# Reading an antibody interface with a Bacillaceae group-specific protein

A helical tryptophan marks this site on the target, a group-specific protein from Bacillaceae. The site also offers phenylalanines, prolines and a spread of acidic residues to the binder, an antibody Fv. Every structure and binding outcome described here is a computational prediction, not a measurement.

Target sequence: MNTMKKIIKKLFFSDLEKFSQSLGYSTWNELMDNSFHIFIIPPDAEWFATQLPNKNWAVWNDEGQPPFEYKEFVKWAEAIRYLRDIFEKNGSPEENWEPEGFEQNDDCYSQEPDKNKRIED

Starting design: VH: EVQLVQSGAEVKKPGASVKVSCKASGYSFLVKKIHWVRQAPGQGLEWIGGIDPYYGETKYRRKFQGRVTMTADTSTSTVYMELSSLRSEDTAVYYCTRQYSPKLPLGLDYWGQGTLVTVSS VL: DVQVTQSPSSLSASVGDRVTITCRSSQSLDSSELRKGFSWYLHKPGKAPQLLIYGGSNRNSGVPDRFSGSGSGTDFTLTISSLQPEDFATYYCLQQHSGLLTFGQGTKVEIK

This is the structural model for those sequences.
């Protein structure tokens, strides 16, 4: 690996690490372990809700390049309603609304998601 | 805007190796996995393996274990697949394709144009 | 490795017909876990495969309403409610679990 490739690799990790650190996590993996898939707007935007170390909720999507933009909410109910508004304005089919961290009979508007109810790859 | 552009067609003799490239653009390269899928003449689609470009982790179909190597070059946003000890049965069109979600197995949403590899004596 | 058995291997149909293609996974998992990892593709000669359905039932952008996916247990189904001329193609299911991907054998849909 030459010096130029080494420098460029450092810069890319810094951008993902910078995003993760701005949300209070040390690494991309730690951030993603606290993130919940909510829906996709094809072709390019997967929307997440992430519980922050301070127990607030960040909503963001992975469109474009890191560091990604995010919006922070104190309460889950605010975060999920914000995401629902985006989903509805996009006009996506209702079956694409699939918030992670809930069982079939859970109401995602009235309770926080549970990491143990996520489906993992 | 999302694009996967593959290297050109290759003609190889049995016993040789081939290395096919897949250059990604229009999205955050490190965030999404890349898979390789081939189709031999008259056959269906066959998964070869995949790579997580952030961690460099690979998984290969058992049939290809020991003959395939996948690598990622973050400085050029390019994935490579090298297949060694080529046989006539390896004649196929080889596709790279993007896994949409970094967390969930939500399908292969963008595909390269394909690279024809012909193995003949 | 997981086995995915797709049926039928081919079928003949007319424009306007309802078409059903089934994939069965050899892996016994809860339906929600299997469903998330199931996707469907359309493939025409000379073109790259095209994603139709992801997550078992979610239509990809630009995919017409006549395409729907469903699943129960180990059985997953692609339905085309009213076949159109552009739908004559080969269809593949894909199952992903634990980072491993397995395609079904394919179903060629031909004009009657």
């Amino acid at each position: 690996m030459n010096t130029m490739k080494k420098i460029i690799k450092k810069l890319f990790f810094s951008d993902l690490e910078k995003f993760s650190q701005s949300l209070g996590y040390s690494t991309w993996n730690e951030l993603m372990d606290n993130s919940f898939h909510i829906f996709i707007i094809p072709p390019d935007a997967e929307w997440f809700a992430t519980q922050l170390p301070n127990k607030n909720w960040a909503v963001w999507n992975d469109e474009g390049q890191p560091p990604f933009e995010y919006k922070e909410f104190v309460k889950w109910a605010e975060a999920i309603r914000y995401l629902r508004d985006i989903f509805e304005k996009n006009g996506s089919p209702e079956e694409n609304w699939e918030p992670e961290g809930f069982e079939q009979n859970d109401d995602c508007y009235s309770q926080e998601p549970d990491k143990n109810k996520r489906i993992e790859d | 805007e999302v694009q996967l552009v593959q290297s050109g067609a290759e003609v190889k003799k049995p016993g040789a190796s081939v290395k096919v490239s897949c250059k990604a653009s229009g999205y955050s390269f490190l965030v999404k996995k890349i898979h390789w899928v081939r189709q031999a003449p008259g056959q269906g689609l066959e998964w070869i393996g995949g790579i997580d470009p952030y961690y460099g982790e690979t998984k290969y179909r058992r049939k290809f274990q020991g003959r395939v190597t996948m690598t990622a070059d973050t400085s050029t946003s390019t994935v490579y697949m090298e297949l060694s000890s080529l046989r006539s049965e390896d004649t196929a069109v080889y596709y790279c394709t993007r896994q949409y979600s970094p967390k969930l197995p939500l399908g292969l949403d963008y595909w390269g144009q394909g690279t024809l590899v012909t193995v003949s004596s | 490795d997981v086995q995915v058995t797709q049926s039928p291997s081919s079928l003949s149909a007319s424009v306007g017909d309802r078409v059903t293609i089934t994939c069965r996974s050899s892996q016994s998992l809860d339906s929600s876990e299997l469903r998330k990892g199931f996707s469907w593709y359309l493939h025409k000669p000379g073109k790259a495969p095209q994603l139709l359905i992801y997550g078992g039932s979610n239509r990809n952008s630009g995919v017409p309403d006549r395409f729907s996916g469903s699943g129960s247990g180990t059985d997953f189904t692609l339905t085309i409610s009213s076949l159109q001329p552009e739908d004559f193609a080969t269809y593949y299911c894909l199952q992903q679990h634990s980072g491993l991907l397995t395609f079904g054998q394919g179903t060629k849909v031909e004009i009657k």

Numbering is sequential along each chain. Antibody residues are labelled heavy or light, and unlabelled residues belong to the target.

## 1. Heavy P102->I

Heavy P102->I, in CDR-H3, is expected to enhance affinity greatly over the starting design. The proline rests against target F48, whereas isoleucine also reaches W28, M32 and D62 and makes a backbone hydrogen bond to E46. A larger hydrophobic surface and a freed backbone NH probably outweigh the lost hydrogen bond between heavy S28 and target G64. The mutation is carried forward.

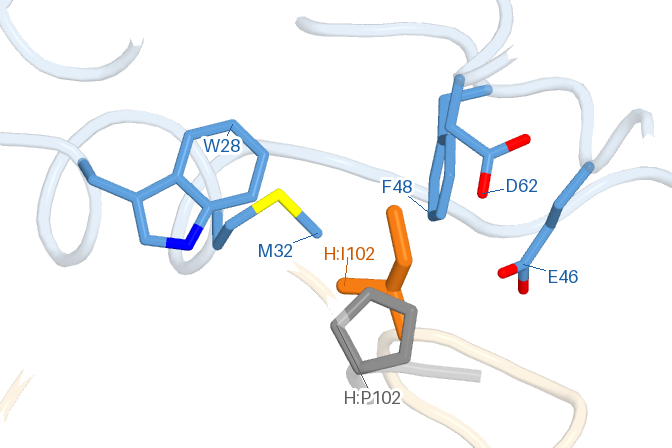
Heavy P102->I, with the old side chain gray, the new one orange, and target W28, M32, E46, F48 and D62 blue. Dashes in these pictures mark polar contacts in a single prediction; the text counts only contacts that most of the models share.

## 2. Heavy Y100->H and heavy L104->D

Together, heavy Y100->H and heavy L104->D in CDR-H3 are expected to reduce affinity relative to the best design so far. Histidine keeps the contact with target I40. Aspartate, however, gives up leucine's packing against H37 and E100 and puts a negative charge beside that glutamate. The salt bridge from light K36 to target E98 also goes. Repulsion is a plausible cause, though neither mutation is isolated, and both are dropped.

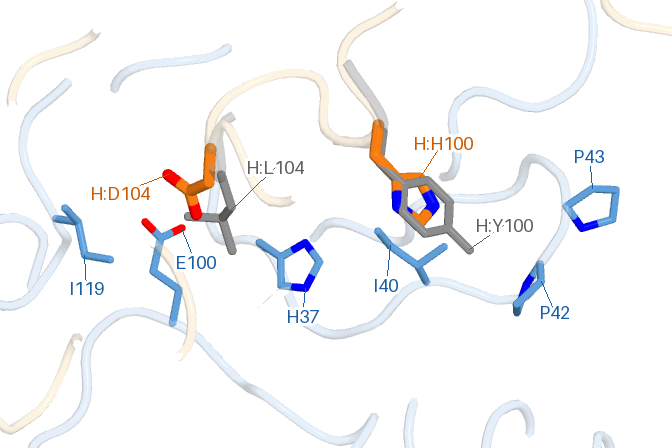
Heavy Y100->H and heavy L104->D, with target H37, I40 and E100.

## 3. Light S98->K

Light S98->K, in CDR-L3, is expected to leave affinity about the same. Serine only grazes target D121, and lysine brushes E120 and D121 without forming a salt bridge. Mere proximity to acids seems to offer little, and serine stays.

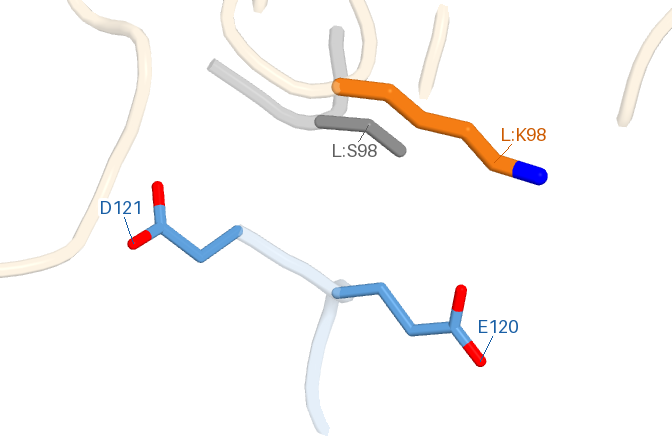
Light S98->K beside target E120 and D121.

## 4. Heavy S28->Q

In CDR-H1, heavy S28->Q is expected to hurt. Glutamine trades serine's contact with target F68 for a hydrogen bond to Q65 and packing against P66. Heavy V31 also loses F68, and CDR-H3 loses contacts with S35 and E100. The longer side chain may shift how the loops sit, so the best design so far stands.

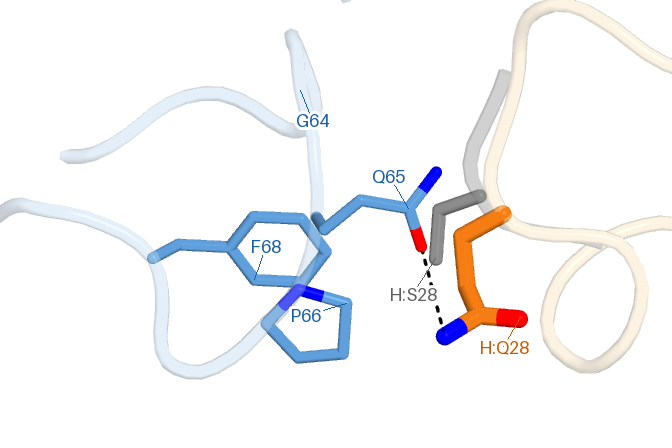
Heavy S28->Q with target G64, Q65, P66 and F68.

## 5. Heavy I102->H

Heavy I102->H is expected to reduce affinity. Histidine retains target W28, M32 and F48 and the backbone bond to E46, but loses D62, while heavy S28 and heavy V31 come off F68. A flat, polar ring presumably fits less well than a branched aliphatic group. Isoleucine remains.

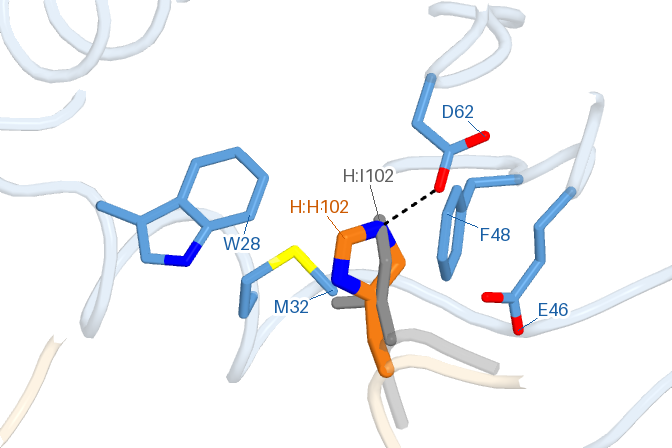
Heavy I102->H among target W28, M32, E46, F48 and D62.

## 6. Light N58->K

In CDR-L2, light N58->K is expected to help. Asparagine hardly reaches target E95, N96 and E98, whereas lysine lies along E95 and N96 and forms a salt bridge with E98. Both its length and its charge appear to suit this acidic stretch. Although heavy I102 loses contact with M32, this variant becomes the best design so far.

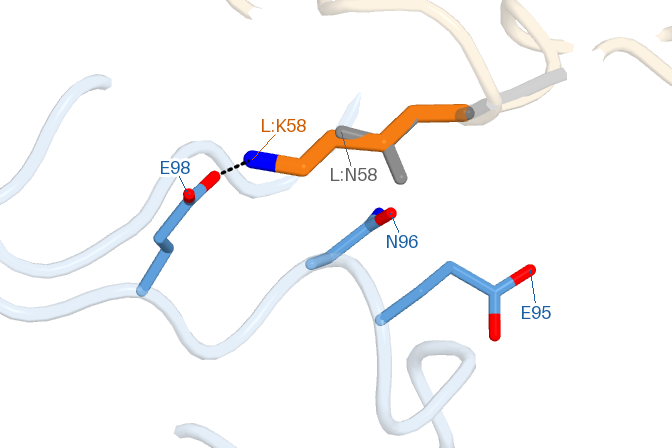
Light N58->K with target E95, N96 and E98.

## 7. Heavy K103->L

Heavy K103->L, in CDR-H3, is expected to hurt. Leucine preserves the packing against target M32 and F48 and removes a positive charge near R118. It cannot, though, replace lysine's hydrogen bond to the S35 backbone or its salt bridge with E100. Those polar interactions seem worth the nearby repulsion, and lysine is retained.

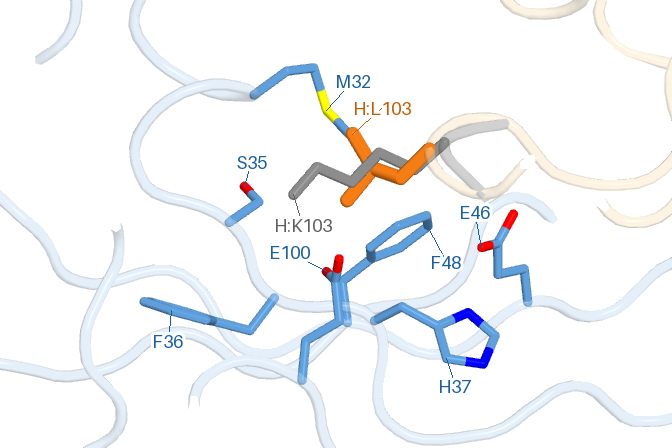
Heavy K103->L with target M32, S35, F48 and E100.

## 8. Heavy I102->H

Made now alongside light K58, heavy I102->H is expected to reduce affinity sharply. The backbone bond to target E46 and the packing against F48 and D62 vanish, leaving only glancing contacts with W28, M32 and E46. Neighbouring heavy K103 loses its salt bridge with E100, suggesting that this part of the loop is unseated. The contacts do not reveal why histidine is more disruptive in this background, and it is again set aside.

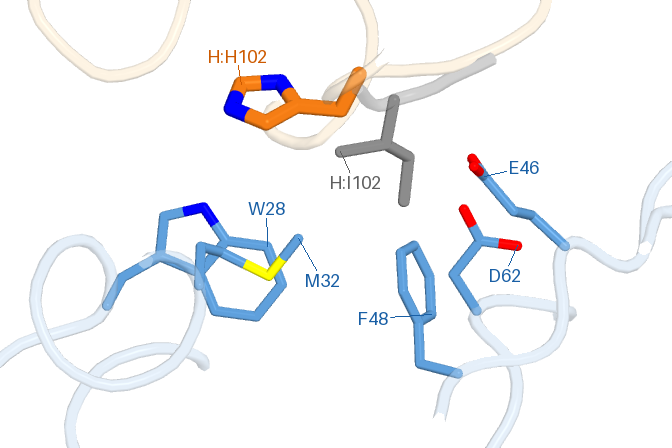
Heavy I102->H with target W28, M32, E46, F48 and D62.

## 9. Heavy V31->I and light N60->Y

Combining heavy V31->I in CDR-H1 with light N60->Y in CDR-L2 is expected to enhance affinity. Isoleucine keeps valine's contacts with target L16 and W28 but not F68. Tyrosine settles against P42 and P43, where asparagine has no consistent partner. Heavy Y100 also gains P42, light Y54 gains I40, and heavy L30 gains F12.

Aromatic rings stack well on prolines, which makes the tyrosine an attractive explanation, but the credit belongs to the pair. Both mutations are carried forward.

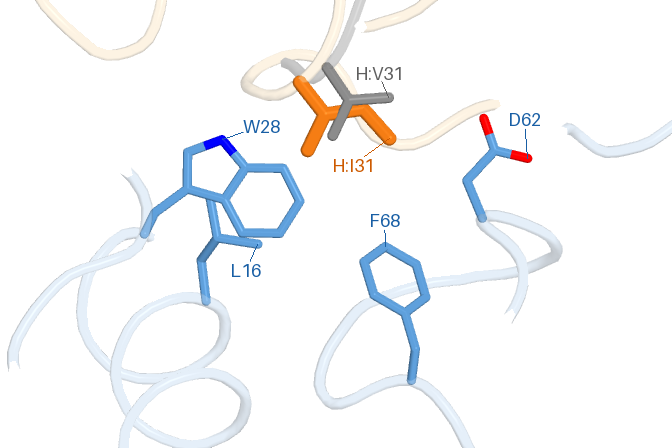
Heavy V31->I with target L16, W28, D62 and F68.

## 10. Light S98->K

On this new background, light S98->K is expected to make little difference. Where serine skims target D121, lysine now forms a salt bridge with E120, but light K58 loses its hydrogen bond to the E95 backbone. Gains and losses may cancel, and the mutation is not kept.

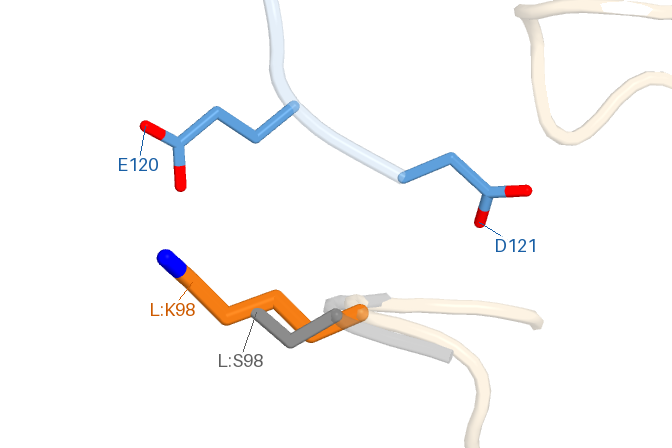
Light S98->K with target E120 and D121.

## 11. Heavy Y55->L and heavy S101->R

Heavy Y55->L in CDR-H2, paired with heavy S101->R in CDR-H3, is expected to hurt. Leucine forfeits tyrosine's hydrogen bond and close packing with target N29. Arginine exchanges serine's hydrogen bond to E46 for packing against H37 and E46 and a salt bridge with E98. Meanwhile, heavy K103 loses F48 and its bridge to E100, and heavy L104 loses H37. Either crowding by arginine or the loss at N29 could be responsible, and neither mutation is kept.

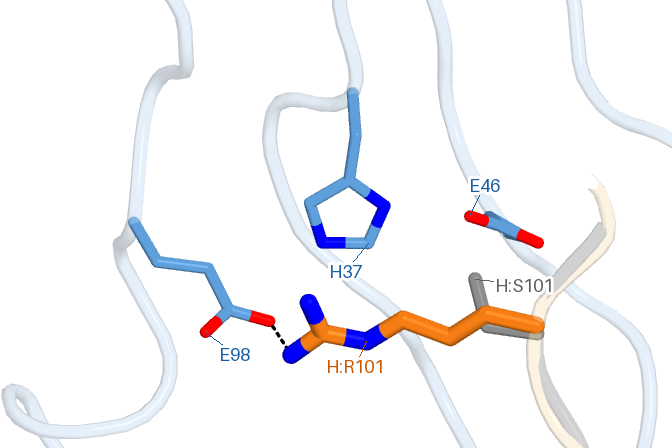
Heavy S101->R with target H37, E46 and E98.

## 12. Light S32->R

With light S32->R in CDR-L1, predicted affinity is essentially unchanged. Serine makes no lasting contact, and even arginine only just reaches target Q104. The position looks too peripheral to contribute much, so serine stays.

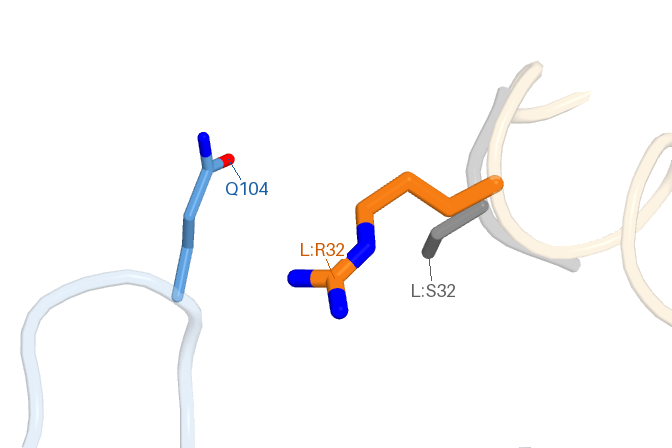
Light S32->R and target Q104.

## 13. Heavy K103->R

Heavy K103->R is expected to be roughly neutral. Arginine keeps the contact with target M32, the hydrogen bond to the S35 backbone and the salt bridge with E100. It adds a bond to the M32 backbone but leaves F48, and it still sits near the like charge of R118. Either basic side chain apparently serves, and lysine remains.

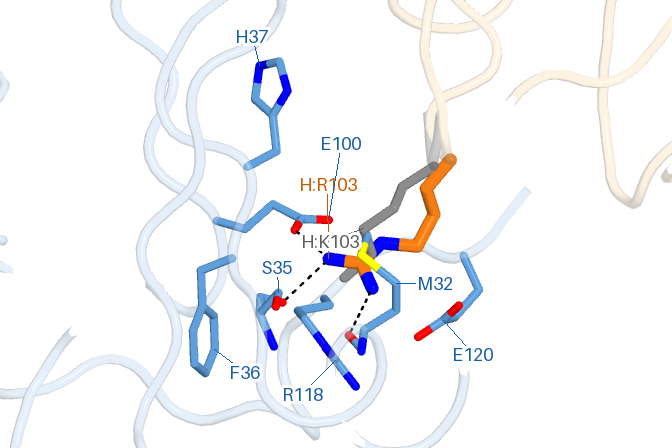
Heavy K103->R with target M32, S35, E100 and R118.

## 14. Heavy Y100->D

Heavy Y100->D is expected to hurt badly. Tyrosine covers target I40 and P42, while aspartate makes only marginal contact with I40 and E46. The light chain also loses contacts with I40 and P43 and a hydrogen bond to E95. A short carboxylate is probably a poor match for a hydrophobic patch flanked by acids, and a new salt bridge from heavy K32 to D44 does not compensate. Tyrosine stays.

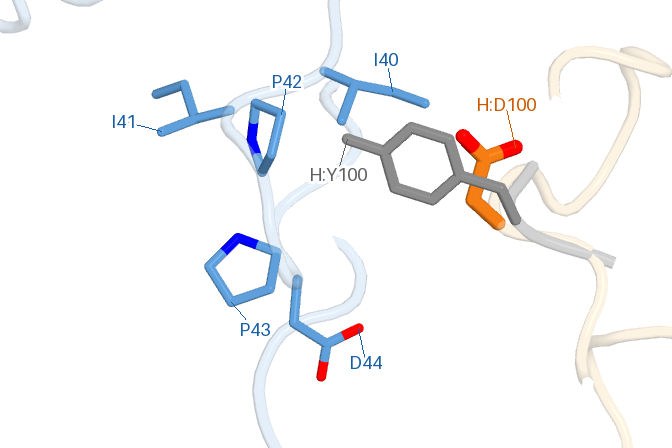
Heavy Y100->D beside target I40 through D44.

## 15. Heavy Y54->F

Heavy Y54->F, in CDR-H2, is expected neither to help nor to hurt appreciably. The ring stays against target L16 and W28, exchanging F13 for S14 and E17, while heavy Y55 loses its hydrogen bond to N29. The hydroxyl of heavy Y54 seems dispensable, but the best design so far is unchanged.

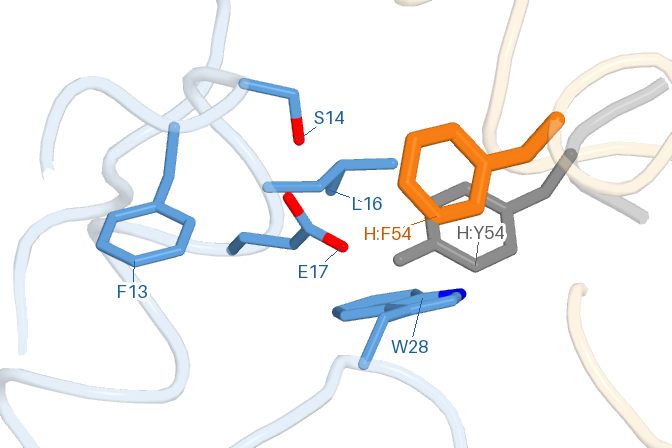
Heavy Y54->F with target F13, S14, L16, E17 and W28.

## 16. Heavy Y100->L

Heavy Y100->L is expected to leave affinity much as it is. Leucine holds on to target I40 but not P42, and heavy I102 regains W28. Set against aspartate, this suggests that hydrophobic cover of I40 matters more than aromaticity. The mutation is not carried forward.

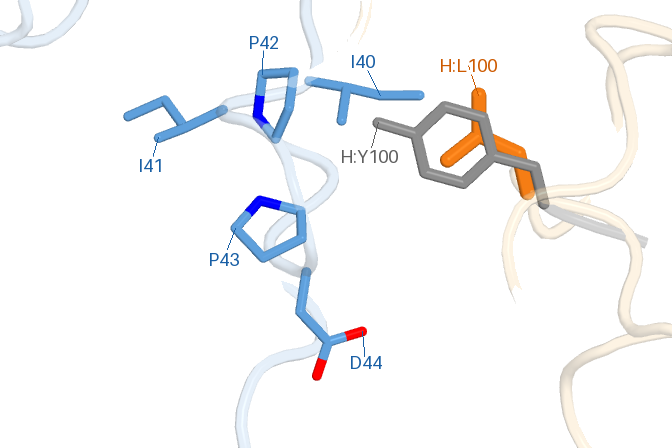
Heavy Y100->L beside target I40 through D44.

## The final design

The best design overall carries heavy V31->I, heavy P102->I, light N58->K and light N60->Y. It is predicted to bind far better than the starting design, with a confidently modelled interface.

Final design: VH: EVQLVQSGAEVKKPGASVKVSCKASGYSFLIKKIHWVRQAPGQGLEWIGGIDPYYGETKYRRKFQGRVTMTADTSTSTVYMELSSLRSEDTAVYYCTRQYSIKLPLGLDYWGQGTLVTVSS VL: DVQVTQSPSSLSASVGDRVTITCRSSQSLDSSELRKGFSWYLHKPGKAPQLLIYGGSKRYSGVPDRFSGSGSGTDFTLTISSLQPEDFATYYCLQQHSGLLTFGQGTKVEIK

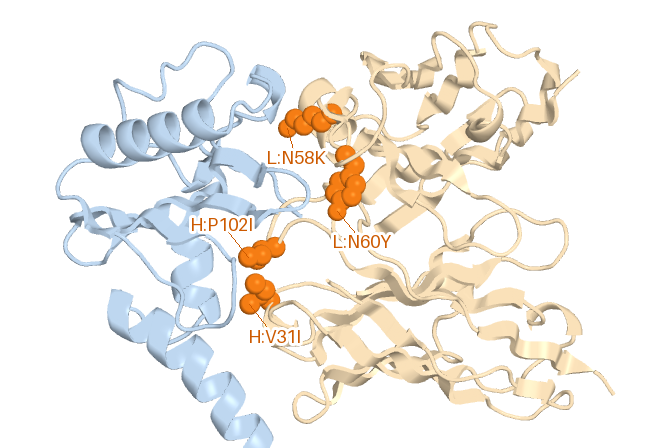
The whole final complex, with the target pale blue, the antibody pale orange and side chains that differ from the start as orange spheres.

## What this target wants

In CDR-H3, the predictions favor a sizeable hydrophobic residue, tyrosine or leucine, at heavy 100 over target I40. They prefer isoleucine at heavy 102, against F48 and backbone-bonded to E46, and lysine or arginine at heavy 103 to reach S35 and E100.

In CDR-L2, they favor lysine at light 58 beside target E98. Tyrosine at light 60, over P42 and P43, and isoleucine at heavy 31, against L16 and W28, are supported as a pair. Either tyrosine or phenylalanine serves at heavy 54.

The predictions disfavor aspartate at heavy 100, proline or histidine at heavy 102, leucine at heavy 103 and glutamine at heavy 28. Less certainly, they argue against an acid at heavy 104 or a bulky residue at heavy 101. Extra positive charge at light 32 or light 98 brings no expected gain: charge seems most useful where the side chain also lies snugly against the target.